The starting design is a 68-residue minibinder that lies along a largely helical surface of a Skp1-related protein from Pteromalinae. All structures here are computed, and every verdict on binding comes from a prediction, not a measurement.

Target sequence: MTSITLRSRDEKLVKVDVEIAKRIATIRDLLYCPKSEDLEQQIISIPNVDGYVLRKIVAWVNFHKDDAPLTDEDKIIEHLNTKGLCEWDKQFLNVDKVSFFEIIAACEYLQINLLRNTCAKYIAEKITGKSLEEIRQQYGLDDADALRIRGK

Starting design: MVSFLIDAARQLADLAREDSDDDDDDELREQIEFLERFEDSEGDDDEAAVAVLASDAFFKAFRYLIFR

A model of the two together, with the target as the first chain:
Amino acid sequence: MTSITLRSRDEKLVKVDVEIAKRIATIRDLLYCPKSEDLEQQIISIPNVDGYVLRKIVAWVNFHKDDAPLTDEDKIIEHLNTKGLCEWDKQFLNVDKVSFFEIIAACEYLQINLLRNTCAKYIAEKITGKSLEEIRQQYGLDDADALRIRGK
Amino acid sequence: MVSFLIDAARQLADLAREDSDDDDDDELREQIEFLERFEDSEGDDDEAAVAVLASDAFFKAFRYLIFR
């Protein structure tokens, strides 16, 4: 098993199986430069994502690695038409709101559209039928948290 | 489902309008209306592209409510 090492925004090192890393488009693009024999010595910086969030995303990709590949148009359509939130995904996203927003921002940076859509479904289910005040109570952020999530 | 996300985006856009007299959400509302017509028309659709656009509209509406 060949691994690579990711370096997070907060300088945490995350060791990832190369086959899992290749499923993440932005990371896969960064792998094109080095020789494959040198991959375990390579450190790839992911400057906009903290280590906790990187580990969460790697775990999600690993859990779903045996699902049909969802990078093809047909397989994206199958997912959108047939799959709901599984219990693992619900527990995966049952985190504090700052972590939740950091996962969304990381999906946008790393181009993980399936997880981004999963996050959208999770929020949509939580807010169905709620008033504006209830939604802001559950998901409101102060300016410091908002800046941190946006990567400033 | 894609229609669920479009409906949720509509809900959020309507709530944002009630909270603000701001016209900045007109583009978002036009985007949602486009997706609603696209969903109602039949199956020449690129469903994967529509799903990406639906989640995009949803997150635009959600960010409008949360990051104000």

Binder helix 3 lays F58, F59, F62 and I66 against a nonpolar target surface that includes F101, I104, A120, I123, I127 and Y139. Helix 1 runs alongside, and binder D19, D56 and R63 form salt bridges with target R136, R116 and E108, respectively. Throughout, residues numbered up to 68 are the binder's and higher numbers are the target's. This design is the first baseline.

The first mutant, A51L/F58L/F67Y, leaves computed binding about level and is not kept. In helix 3, L51 still meets L80, while the smaller L58 retains A120 and I123 but loses A124 and I127. Near the C terminus, Y67 keeps the contacts of F67. Leucine appears tolerable at 58, at least in this combination.

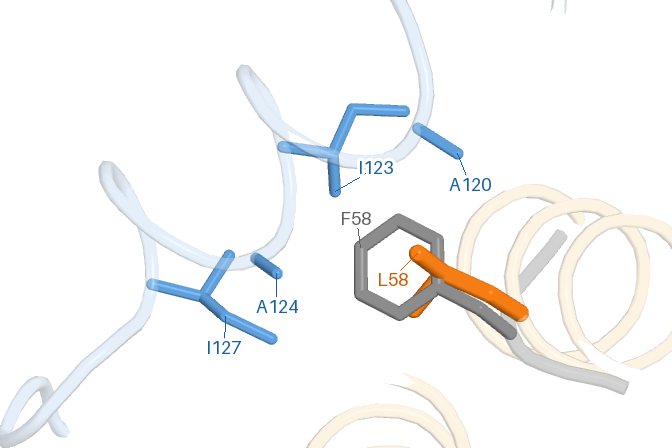
F58L beside target A120, I123, A124 and I127, with the old side chain gray, the new one orange and the target's residues blue. Throughout, dashed lines are the polar contacts of just the one model drawn; the text follows the consensus of the predictions, so the two can differ.

With S55Q/F59T/R63Y, all in helix 3, the modelled interaction gets weaker. The mutant cannot be placed reliably, so its contacts are unknown. The baseline, which stands, has S55 hydrogen-bonded to R116 and N117, F59 against I104, R116, C119 and A120, and R63 paired with E108. A small, polar threonine plausibly fills the space of F59 poorly.

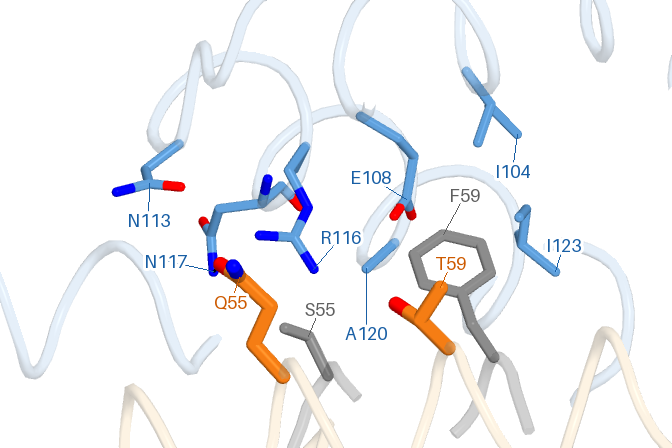
S55Q and F59T near target I104, R116, N117 and A120.

V2N, at the start of helix 1, is expected to enhance affinity and becomes the baseline. Both side chains only graze L80, and S55 loses its hydrogen bond to R116, so the contacts do not explain the gain.

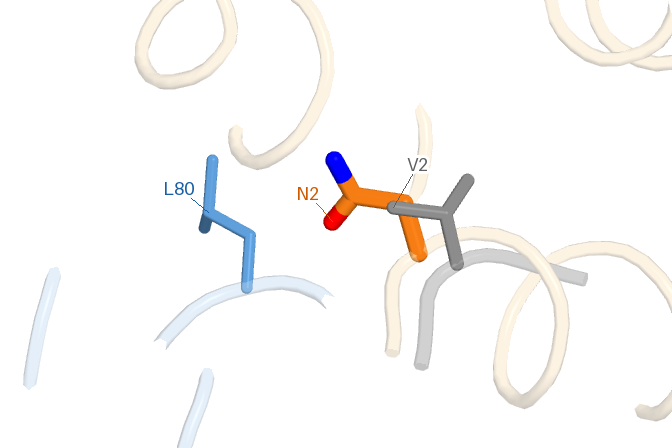
V2N next to target L80.

Computed binding goes down with D44S/E47M/F58H, which is discarded. S44 removes a loop charge close to the like-charged E73, and M47 in helix 3 touches I77 instead of L80. H58 keeps the same partners as the tolerated leucine, so any cost there may come from placing a polar ring against nonpolar A120 and I123.

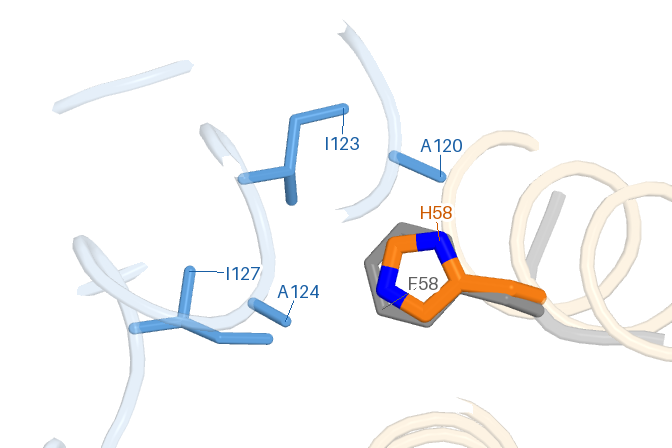
F58H with target A120, I123, A124 and I127.

F4L/Q11Y/F58Y is expected to reduce affinity, and the baseline holds. In helix 1, L4 loses the hold of F4 on A124 and E125, and Y11 hydrogen-bonds to the backbone of K130 instead of I127. Y58 gives up I127 but bonds to the A124 backbone. Its hydroxyl may suit this nonpolar patch poorly, though the mutations cannot be separated.

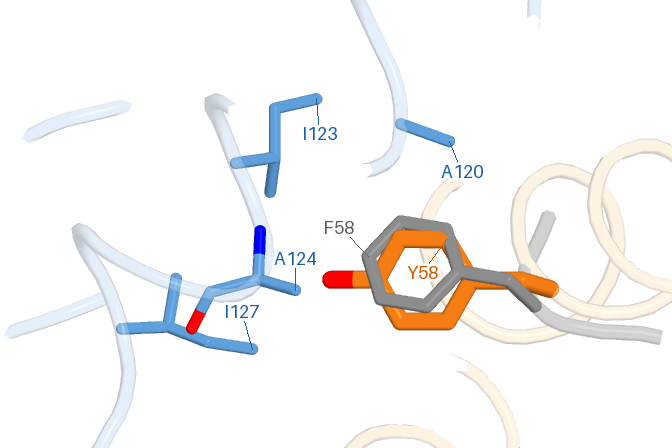
F58Y with target A120, I123, A124 and I127.

For M1Y/Q11E/R68Y, the modelled interaction weakens and the mutant is dropped. At the N terminus, Y1 rests against N81 in place of L80 and K121. E11 loses the hydrogen bond to the I127 backbone, perhaps because a carboxylate cannot donate one as glutamine does. C-terminal Y68 removes a positive charge near R136 but finds no lasting partner.

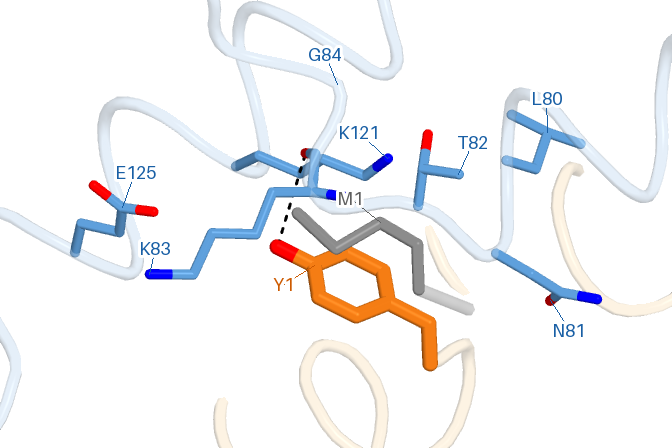
M1Y near target L80, N81 and K121.

D19E/F59V/F62Y lowers computed binding and is not carried forward. E19 in helix 1 loses the R136 salt bridge, the smaller V59 no longer reaches R116 or C119, and Y62 trades Y139 for I127. The salt bridges of D56 and R63 also disappear. Thinner packing at the center of the interface is one possible cause.

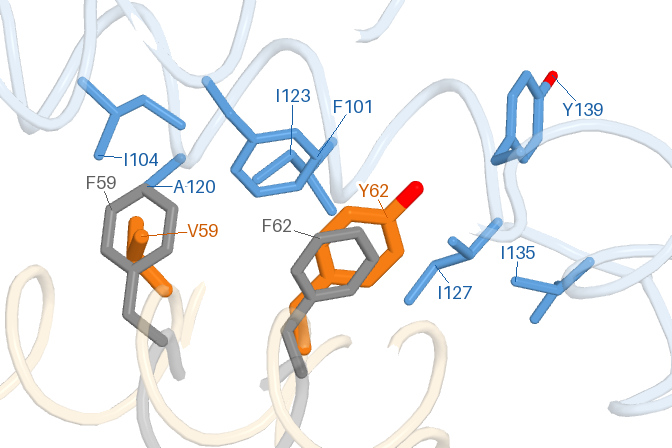
F62Y and F59V among target F101, I104, A120, I123, I127 and Y139.

Expected affinity hardly moves with N2Q/F4H/A51Q, so the baseline is unchanged. Q2 and H4 make no lasting target contact, whereas Q51 reaches L80 and hydrogen-bonds to N117. Either the contacts of F4 with A124 and E125 matter little, or Q51 offsets their loss.

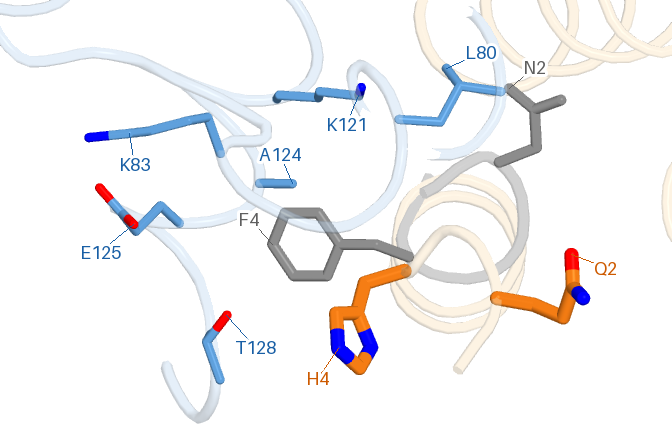
F4H and N2Q near target L80, A124 and E125.

The modelled interaction gets weaker with L5Y/E47T/R63Q, and the mutant is set aside. In helix 1, Y5 keeps A120 but loses K121. T47 leaves L80, neutral Q63 gives up the E108 salt bridge without a replacement, and F58 slips off I127. The decline may reflect these losses together.

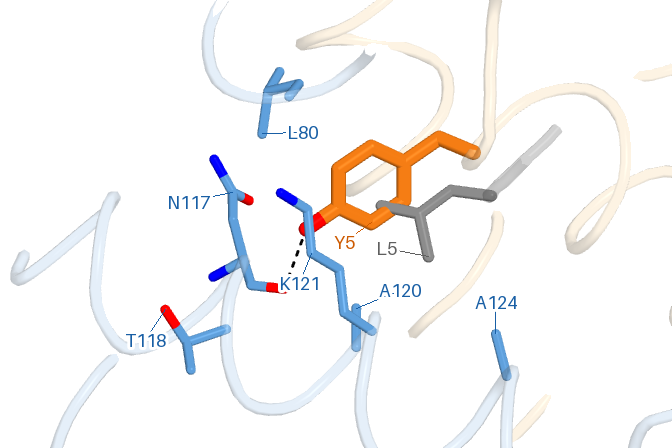
L5Y near target A120 and K121.

L12P/F62L is expected to reduce affinity and is not kept. P12 loses I127, and L62 retains I123 but not F101 or Y139. The pose shifts, with F4 and L5 losing contacts as binder E36 and F38 move onto the target. Proline probably disturbs helix 1, while leucine may be too small to replace the ring at 62.

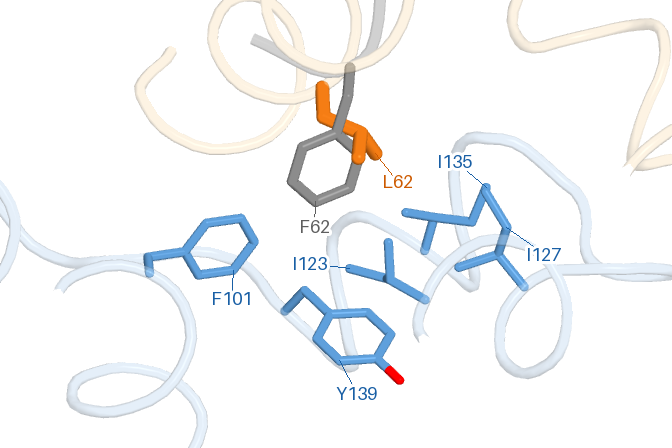
F62L with target F101, I123 and Y139.

With A8D/F59Y/L65E, computed binding falls sharply, and the baseline stays. No dependable pose emerges. Besides adding a hydroxyl to F59, the mutant puts acids where A8 in helix 1 meets A124 and where L65 in helix 3 meets L132 and I135. Burying charge against these nonpolar residues would likely be costly.

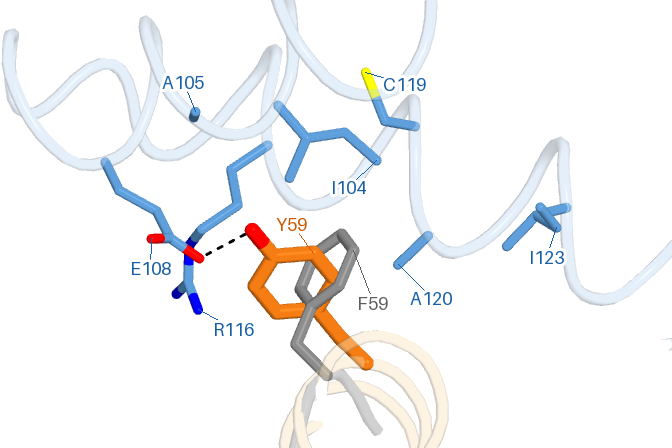
F59Y from the triple mutant, near target I104, R116, C119 and A120.

F59Y alone leaves the modelled interaction about as strong and is not adopted. Tyrosine keeps I104, R116 and A120, loses C119, and hydrogen-bonds to the backbone of R116 and A120. Its tolerance points to A8D, L65E or the combination as the source of the preceding drop.

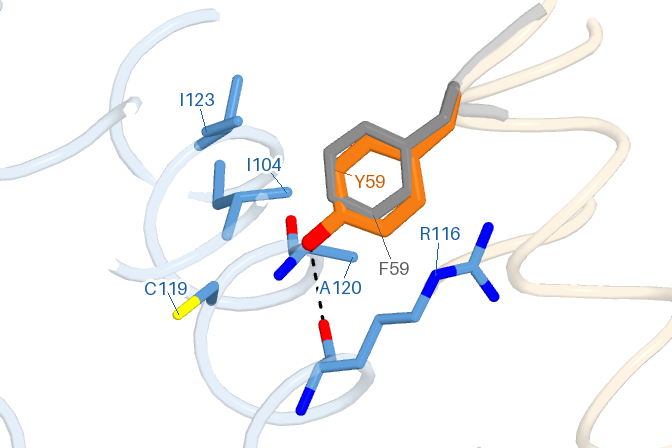
F59Y alone, with target I104, R116, C119 and A120.

Computed binding goes up with M1S/A8S/L15M, which becomes the baseline. S1 loses the backbone hydrogen bond to L80 and only brushes N81 and K121, and S8 sits loosely by A124. In helix 1, M15 keeps L132 and adds I135. The longer reach of this flexible, nonpolar side chain may help, but it is not tested alone.

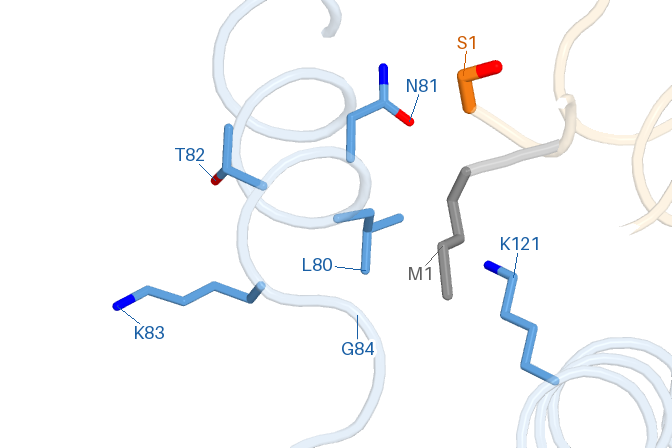
M1S near target L80, N81 and K121.

L5K/E47K/F62L makes the modelled interaction far weaker and is rejected. Its placement is too uncertain to assign contacts. Lysine replaces a leucine lying against A120 and K121, where it could be repelled by the target's lysine. The charge at 47, beside I77, is reversed, and the ring that spans F101, I123 and Y139 is again removed.

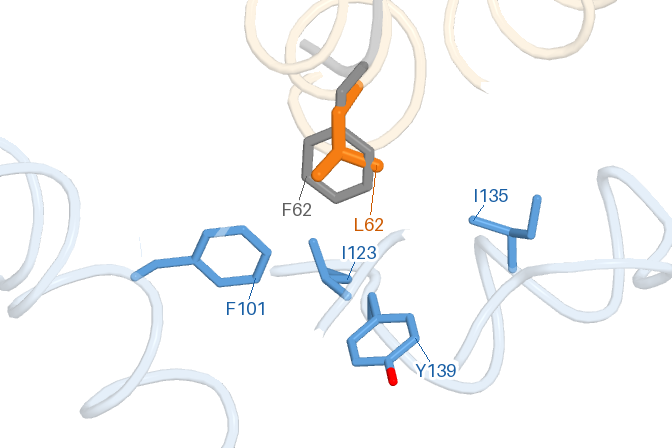
F62L from the triple mutant, with target F101, I123, I135 and Y139.

S20G/R63F is expected to enhance affinity and takes over as the baseline. Loop position 20 has no lasting target contact before or after. F63 gives up the E108 salt bridge, but removes a positive charge near R116 and settles against F101. I66 also gains F101 while leaving I135 and R136. Nonpolar packing seems worth more here than the ion pair, although S20G may contribute.

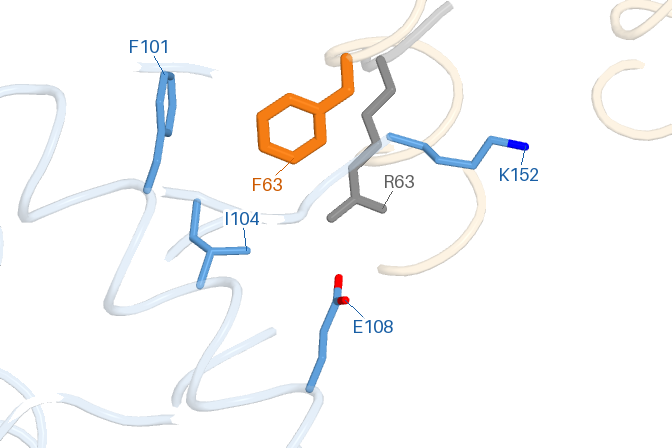
R63F near target F101, I104 and E108.

With D14R/D56N/A61L, the modelled interaction gets stronger, and the mutations are kept. Position 14 in helix 1 and position 61 in helix 3 stay clear of the target. N56 replaces the salt bridge to R116 with a hydrogen bond, and S8 closes in on A124. These small changes do not clearly account for the gain.

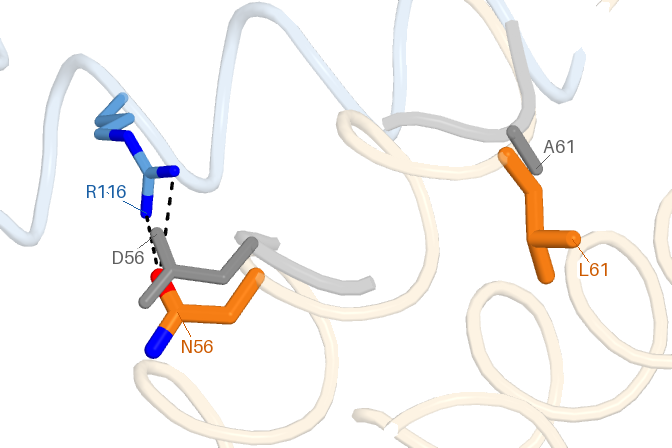
D56N and A61L, with target R116.

This mutant is the best design overall, carrying M1S, V2N, A8S, D14R, L15M, S20G, D56N, A61L and R63F. Its computed binding is far stronger than that of the start, and its interface is predicted with confidence.

Final design: SNSFLIDSARQLARMAREDGDDDDDDELREQIEFLERFEDSEGDDDEAAVAVLASNAFFKLFFYLIFR

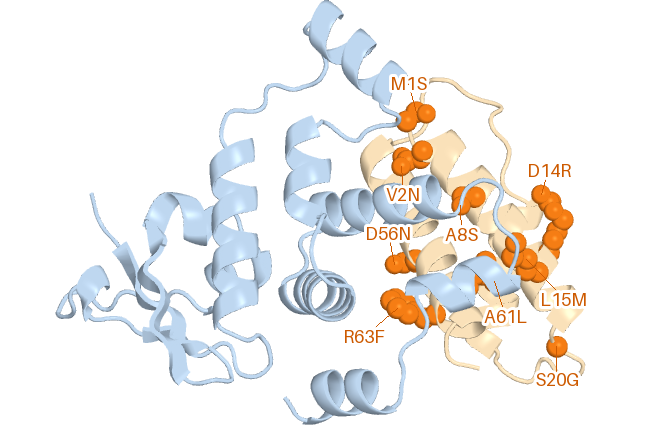
The final complex, with the target pale blue, the binder pale orange and side chains that differ from the start as orange spheres.

The predictions favor an aromatic face on binder helix 3: F58 against target A120, I123, A124 and I127; F59 against I104, R116, C119 and A120; F62 against F101, I123 and Y139; and F63 against F101. Tyrosine is tolerated at 59, and leucine apparently at 58. Nonpolar L5, L12, M15, L65 and I66 extend this surface, with a small residue at 8. Around it, the favored design uses neutral polar N2 and S55 to bond with target N117, N56 to bond with R116, and acidic D19 to pair with R136.

The predictions disfavor mutants with smaller side chains at 59 or 62, polar rings at 58, charges at 5, 8 or 65, proline at 12, or a replacement for Q11. These changes all come in combination with others, so each warning remains an inference.